The target was the VapC9 PIN-like domain-containing protein from a Micrarchaeota archaeon.

Target sequence: MKILVDTNILLALVEARVDIVALAQDVFPEAGFCVMRQTIEEIKAKRPTALMLIEGYLAKNKFSTIPGQGKADDLILQWASREGAAVATLDFALKKRLKKAGVQVISVKNNKLIL

Starting minibinder sequence: QLVFSSPLGKRRISASKAKEIARKILERFKGRGVQVFLEFLDDGRQFMYVITPKELSEELEETLRKLLEEVSGVSSKDVRISVFEFDA

Predicted starting complex, target first:
Amino acid sequence: MKILVDTNILLALVEARVDIVALAQDVFPEAGFCVMRQTIEEIKAKRPTALMLIEGYLAKNKFSTIPGQGKADDLILQWASREGAAVATLDFALKKRLKKAGVQVISVKNNKLIL
Amino acid sequence: QLVFSSPLGKRRISASKAKEIARKILERFKGRGVQVFLEFLDDGRQFMYVITPKELSEELEETLRKLLEEVSGVSSKDVRISVFEFDA
């Protein structure tokens, strides 16, 4: 199983104690983790100090980086639909688009996964 | 290595107090592989990030909580600290 992690989940690591890998491994012990290149670029532009820490976390947990050009949300939807991947996000608008497209959504509330 | 990340809030800890806490951490752990970073956002949110070797994690967390109380007056129970593993 592949889990594609978006910007707001990665920022929640350093802002709010949300460790998506630890939470997801309890439910999906064989899951692999991915991030869009565009997600990394978004964090680099807005939160360069946080990105330095997030990159270390991505390396430690062996995230795959998915290439692509364009808007991150569109790339996430297209890639997850094609690959049968789940998407971890806190963005309500993205969640609605993903559910409409039949993509599994993983969210977090009170430091617990919401499936 | 471990990262401790703590939100310092918008107005509960001044920038000068945040810098004082950072200096005291760097002094206490001089030469022991500890790094401290401060992030100040345009919306007034601020964060302190501390990178430490794993073997120092308990001593560092205890020191950070004491310094938060001593320098800022904020109860350490009111501070959320994120801890995660990190590869440089």
């Amino acid at each position: 199983m592949k889990i594609l992690v978006d910007t707001n989940i990665l920022l929640a690591l350093v802002e709010a104690r949300v460790d998506i890998v630890a939470l997801a491994q309890d439910v999906f012990p064989e899951a692999g983790f991915c991030v869009m290149r565009q997600t990394i670029e978004e964090i680099k532009a807005k939160r360069p100090t946080a990105l330095m820490l997030i990159e270390g976390y991505l390396a430690k947990n062996k995230f795959s980086t998915i290439p692509g050009q364009g808007k991150a949300d569109d790339l996430i939807l297209q890639w997850a639909s094609r690959e049968g991947a789940a998407v971890a996000t806190l963005d309500f608008a993205l969640k609605k688009r993903l559910k409409k497209a039949g993509v599994q959504v993983i969210s977090v509330k009170n430091n617990k996964l919401i499936l | 290595q471990l990262v401790f990340s703590s939100p310092l809030g918008k107005r509960r800890i001044s920038a000068s107090k945040a810098k004082e806490i950072a200096r005291k951490i760097l002094e206490r752990f001089k030469g022991r592989g500890v790094q401290v970073f401060l992030e100040f956002l345009d919306d007034g949110r601020q964060f302190m990030y501390v990178i430490t070797p794993k073997e120092l994690s308990e001593e560092l967390e205890e020191t950070l909580r004491k310094l938060l109380e001593e320098v800022s007056g904020v109860s350490s129970k009111d501070v959320r600290i994120s801890v995660f593993e990190f590869d440089a």

All structures and effects on binding described here were predicted by computation, and none was measured.

The first step put glutamate in place of the binder's Lys54, which lay near the like-charged Lys60 of the target. The mutation was expected to hurt. Glu54 found no lasting partner, and contacts elsewhere with the target's Leu13, Arg17 and Tyr57 weakened. Removing an apparent repulsion thus brought no benefit, perhaps because the opposite charge never formed a salt bridge.

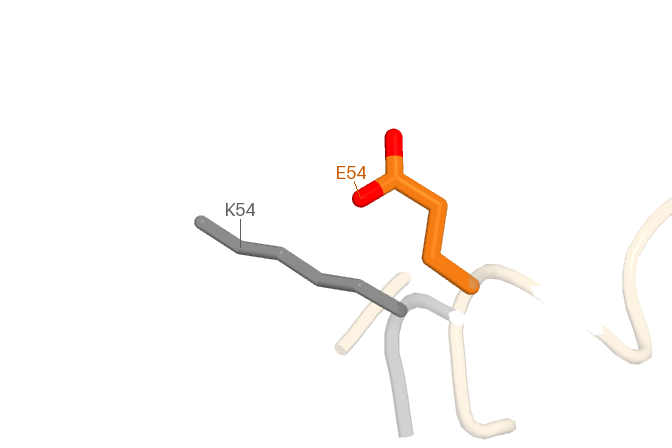
Glutamate in place of Lys54, with no target residue near enough to draw; close-ups show the old side chain in gray, the new one in orange and target residues in blue. The close-ups each come from a single predicted structure, whose polar contacts are dashed; only those that persist from model to model count as bonds in the text.

Aspartate was then tried in place of Arg45, a strand residue that formed a salt bridge with the target's Glu15 while lying close to the target's Arg47. This variant was predicted to bind far worse. Asp45 made no stable contact, and the binder's Ser5 stopped packing against the target's Val14. The bridge to Glu15 probably mattered more than any repulsion from Arg47.

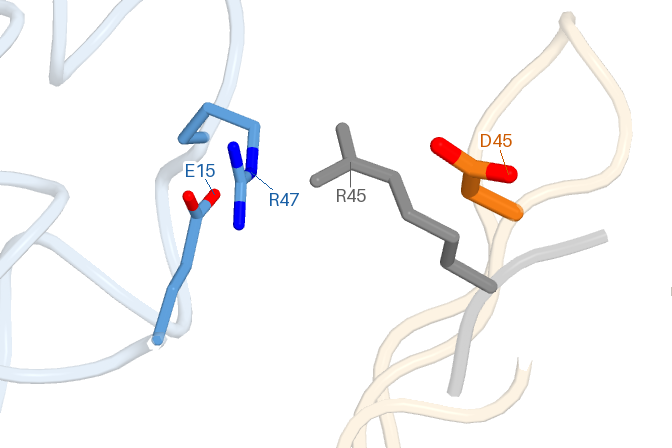
Aspartate in place of Arg45, with target residues Glu15 and Arg47.

On the neighboring strand, leucine went in place of Glu39, which rested against the target's Arg47 and Thr49 and paired its charge with the arginine. The result was a much poorer predicted binder that could not be placed reliably on the target. Leucine offers a nonpolar surface but cannot form a salt bridge, a likely reason for the loss.

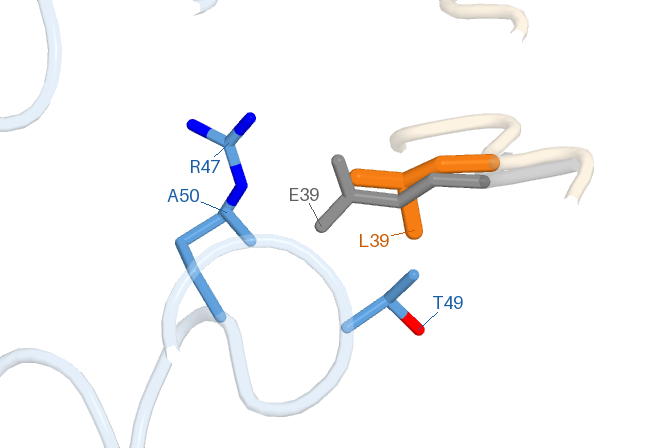
Leucine in place of Glu39, overlaid on the parent's pose, with target residues Arg47, Thr49 and Ala50.

The next step placed leucine at the binder's C-terminus in place of Ala88, which had no persistent contact with the target. Binding was predicted to be worse. Leu88 also stayed clear of the target, while hydrogen bonding shifted around the target's Leu13 and Arg17. The local contacts did not explain the decline.

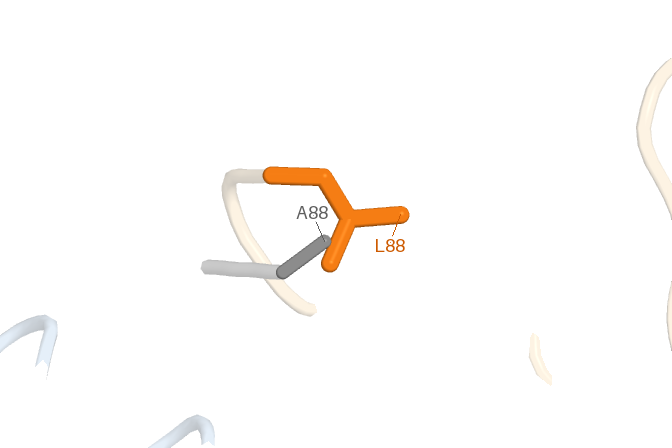
Leucine in place of Ala88, with the parent overlaid on the new pose and no target residue within drawing range.

Two mutations came together: tyrosine in place of Phe47 and isoleucine in place of Ser82. The binder's Phe47 had packed against the target's Glu15, while Ser82 had leaned on the target's Arg17 and hydrogen-bonded to the backbone of Leu13 and Arg17. The pair was expected to hurt greatly. Tyr47 kept its contact, and Ile82 lay against the target's Glu15, Ala16 and Arg17 without those hydrogen bonds. Loss of the serine hydroxyl was a plausible cause, although neither mutation was tested alone.

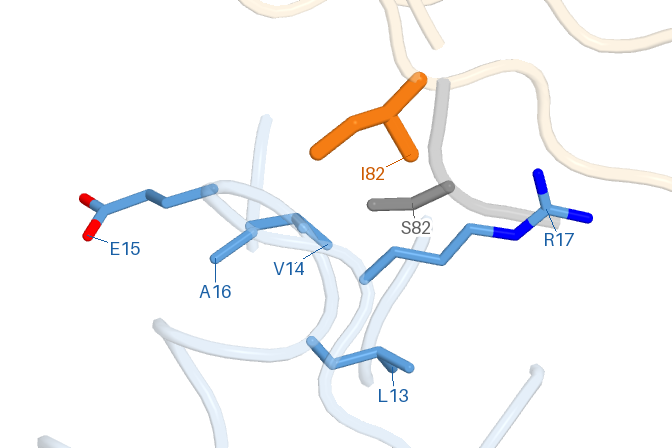
Isoleucine in place of Ser82, with the target's stretch from Leu13 to Arg17.

Glutamine was introduced in place of Glu85, whose side chain packed against the target's Lys60 and formed a salt bridge with it. This gave a poorer predicted binder. Gln85 only grazed the lysine. Since glutamine is close to glutamate in size and shape, the missing negative charge was the likely cause.

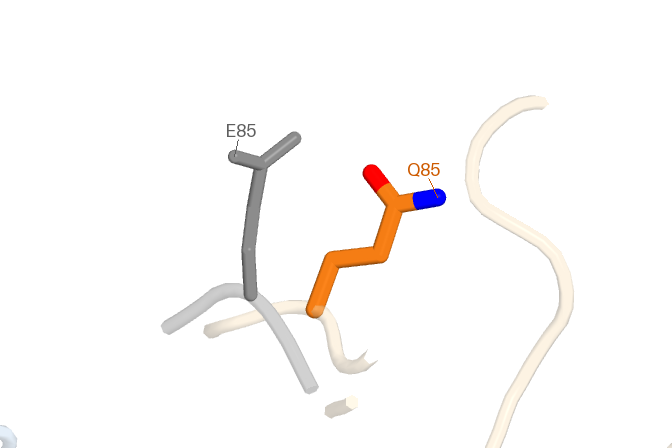
Glutamine in place of Glu85, with the parent overlaid on the new pose and no target residue close enough to appear.

In a binder loop, glutamate was tried in place of Ile81, which hydrogen-bonded to the target's Arg17 through its backbone. The variant was predicted to bind worse. That bond survived, but the new carboxylate made no salt bridge with the arginine. The interface offered no clear explanation; the isoleucine side chain may have supported the binder's own fold.

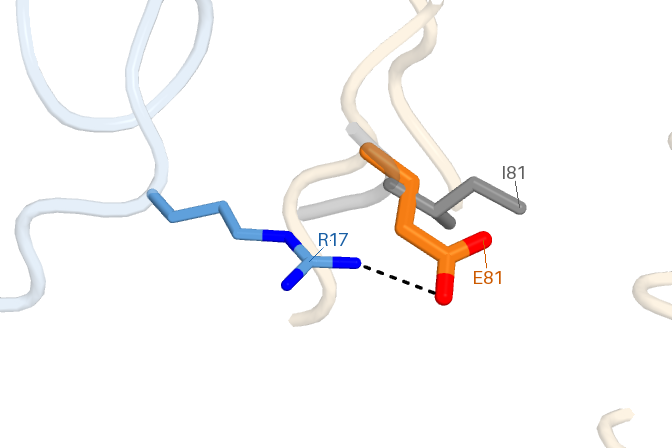
Glutamate in place of Ile81, with the target's Arg17.

Position 85 was revisited with alanine in place of Glu85, the partner of the target's Lys60. This mutation was expected to hurt as well. Ala85 made only marginal contact with the target's Tyr57 and Lys60. A long neutral side chain and a short one had now both fallen short, strengthening the inference that the charge mattered.

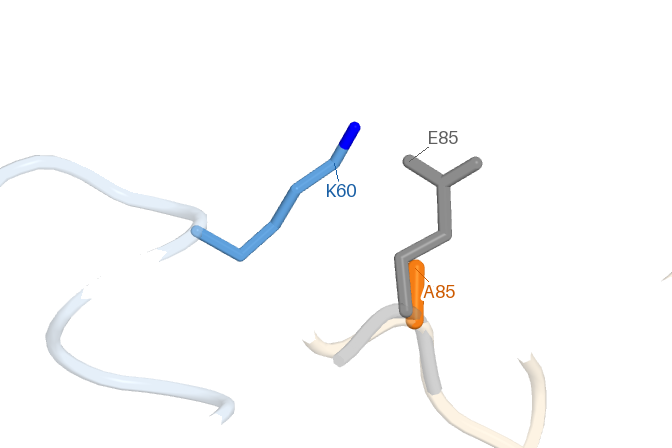
Alanine in place of Glu85, with the target's Lys60.

Another step combined arginine in place of Phe47, which lay against the target's Glu15, with valine in place of Ser82, which hydrogen-bonded to the target's backbone at Leu13 and Arg17. Predicted binding was far worse, and no dependable binding arrangement emerged. Arginine could in principle have paired with Glu15, but nothing showed that it did. Both variants lacking the serine had also lost the phenylalanine, so the blame could not be divided.

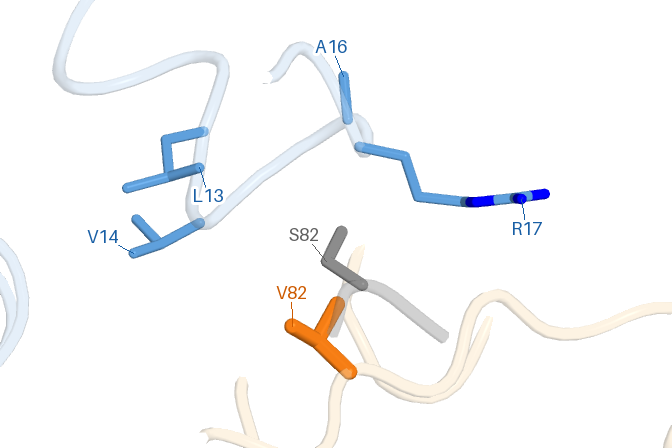
Valine in place of Ser82, overlaid on the parent's pose, with target residues Leu13, Val14, Ala16 and Arg17.

Alanine in place of Val3 was paired with tyrosine in place of Leu41. The valine had touched the target's Leu53, and the leucine the target's Arg47. Together they produced a far poorer predicted binder whose position on the target was uncertain. The smaller residue may have given up nonpolar packing, or the larger may have crowded Arg47; the step could not distinguish these possibilities.

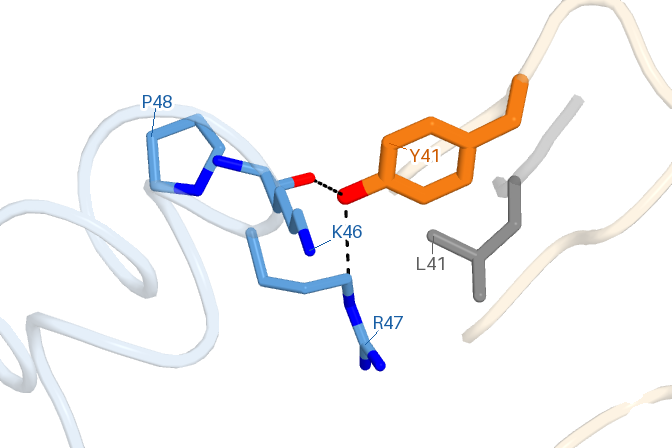
Tyrosine in place of Leu41, with target residues Lys46, Arg47 and Pro48.

Histidine was next put in place of Phe84, a strand residue nestled among the target's Leu13, Val14, Leu53 and Tyr57. The variant was predicted to bind much worse. His84 touched only the target's Leu13 and Arg17, and the binder's Val3 and Ser5 lost their packing too. A smaller, more polar ring was probably a poor match for this largely hydrophobic patch.

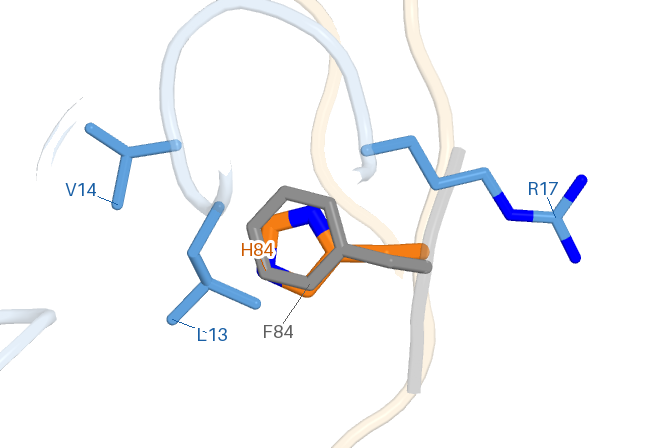
Histidine in place of Phe84, with the parent overlaid on the new pose and target residues Leu13, Val14 and Arg17.

The following step used methionine in place of Glu39, the salt-bridge partner of the target's Arg47, and aspartate in place of Phe84, the occupant of the hydrophobic patch. The combination was expected to hurt severely, and it yielded no trustworthy model of the complex. It removed a charge pair and put a carboxylate where nonpolar packing had been. Either could have sufficed, judging from the earlier single mutations at these positions.

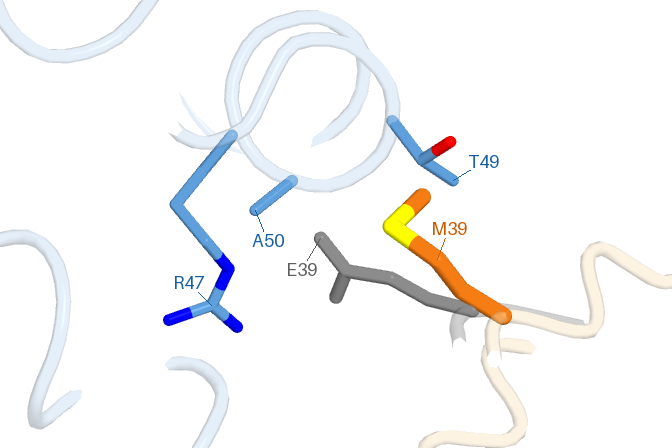
Methionine in place of Glu39, overlaid on the parent's pose, with target residues Arg47, Thr49 and Ala50.

Valine was then tried in place of Phe86, which lay on a target helix at Leu53 and Gly56. This variant was a better predicted binder and became the parent sequence. Val86 kept the contact with Gly56 and exchanged Leu53 for Tyr57. Glycine leaves a helix backbone exposed, and a compact side chain may have fitted there more comfortably than a ring; valine also suits a β-strand. The gain came even though the binder's Ile81 lost its hydrogen bond to the target's Arg17 and the binder's Arg80 moved near that like charge.

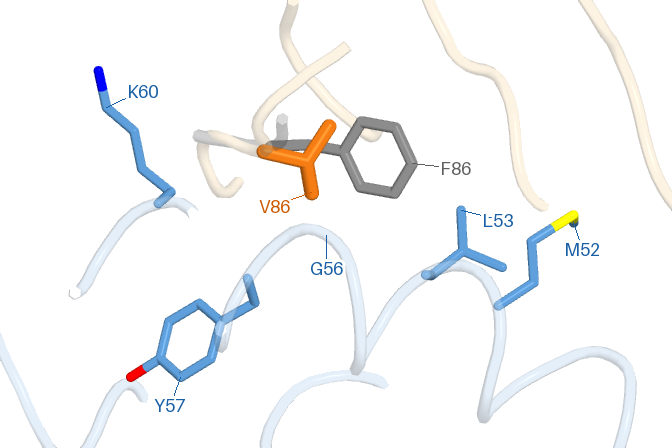
Valine in place of Phe86, with target residues Met52, Leu53, Gly56, Tyr57 and Lys60.

With Val86 retained, glutamine in place of Tyr49 was combined with lysine in place of Glu85. The tyrosine had covered the target's Val14, Thr49, Ala50 and Leu53 and hydrogen-bonded to the target's Arg47, while the glutamate had paired with the target's Lys60. The variant was predicted to bind far worse than its parent, with no convincing placement on the target. Losing a broad aromatic surface and setting a positive charge beside Lys60 could both have contributed.

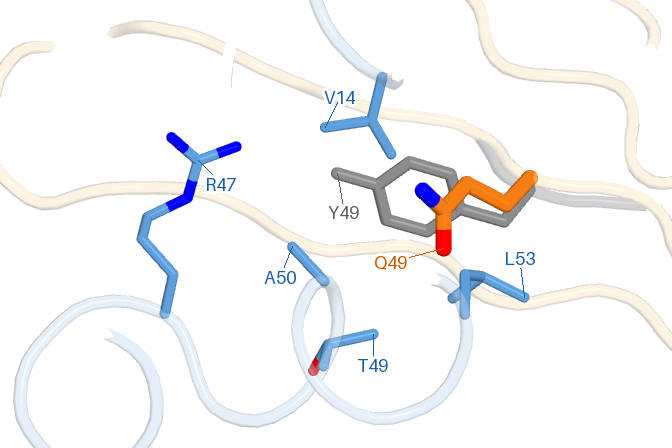
Glutamine in place of Tyr49, overlaid on the parent's pose, with target residues Val14, Arg47, Thr49, Ala50 and Leu53.

Valine in place of Ile51, which touched the target's Leu53 in the parent sequence, came together with leucine in place of Ala88, which still had no regular partner. The pair was expected to help, and both mutations were carried forward. Val51 only brushed Leu53, Leu88 lightly touched the target's Met52, Leu53 and Gly56, and the binder's Phe84 no longer packed against Leu53. Such faint contacts did not account for the gain, though packing along the helix may have been rearranged. Leu88 alone had been unfavorable while Phe86 was present, so its effect may have depended on its neighbors; neither mutation could be credited separately.

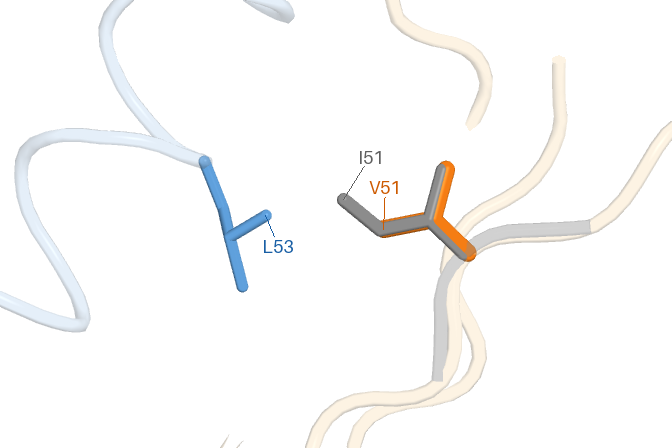
Valine in place of Ile51, with the target's Leu53.

Glutamate was also tried in place of Lys19, a residue on a binder helix with no sustained target contact. Predicted binding was essentially unchanged, and the parent sequence was kept. Glu19 likewise stayed out of the interface, which probably explains why the charge reversal mattered so little.

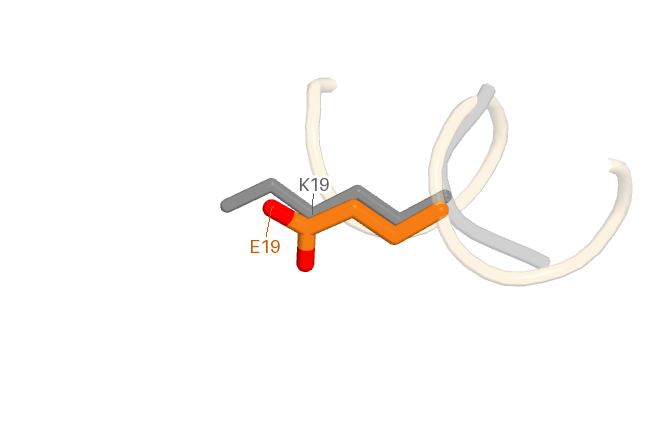
Glutamate in place of Lys19, with no target residue near enough to show.

The best design overall carried valine in place of Ile51, valine in place of Phe86 and leucine in place of Ala88. It was predicted to bind far better than the starting design, and its interface was modelled with confidence.

Final sequence: QLVFSSPLGKRRISASKAKEIARKILERFKGRGVQVFLEFLDDGRQFMYVVTPKELSEELEETLRKLLEEVSGVSSKDVRISVFEVDL

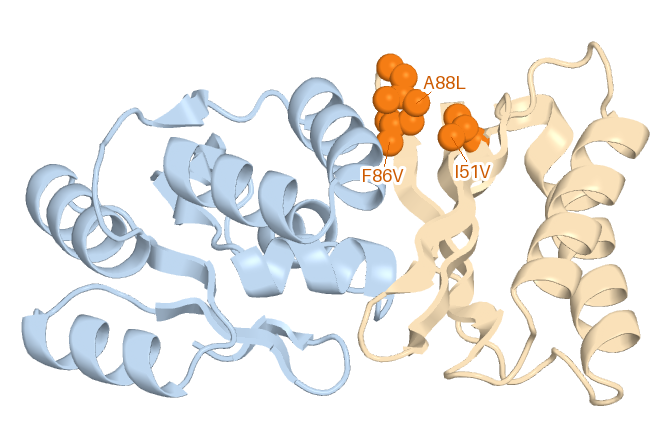
The whole final complex, with the target in pale blue, the binder in pale orange and the side chains that differ from the start as orange spheres.

For this target, the predictions favored a β-sheet that combined nonpolar packing with well-placed charges. Binder position 84 was best served by phenylalanine against the target's Leu13, Val14 and Tyr57, and position 86 by a compact valine over the target's Gly56 and Tyr57. Three salt bridges appeared worth preserving: binder Glu39 with target Arg47, binder Arg45 with target Glu15, and binder Glu85 with target Lys60.

The predictions also favored keeping the binder's aromatic Tyr49 and Phe47, its nonpolar Val3 and Leu41, and the small hydrogen-bonding Ser82, although these were changed only in pairs. Val51 and Leu88 were favored together, in the presence of Val86. The changes to avoid were neutralizing or reversing the paired charges, putting a polar side chain at position 84, and adding glutamate at 54 or 81 merely because a positive target residue lay nearby.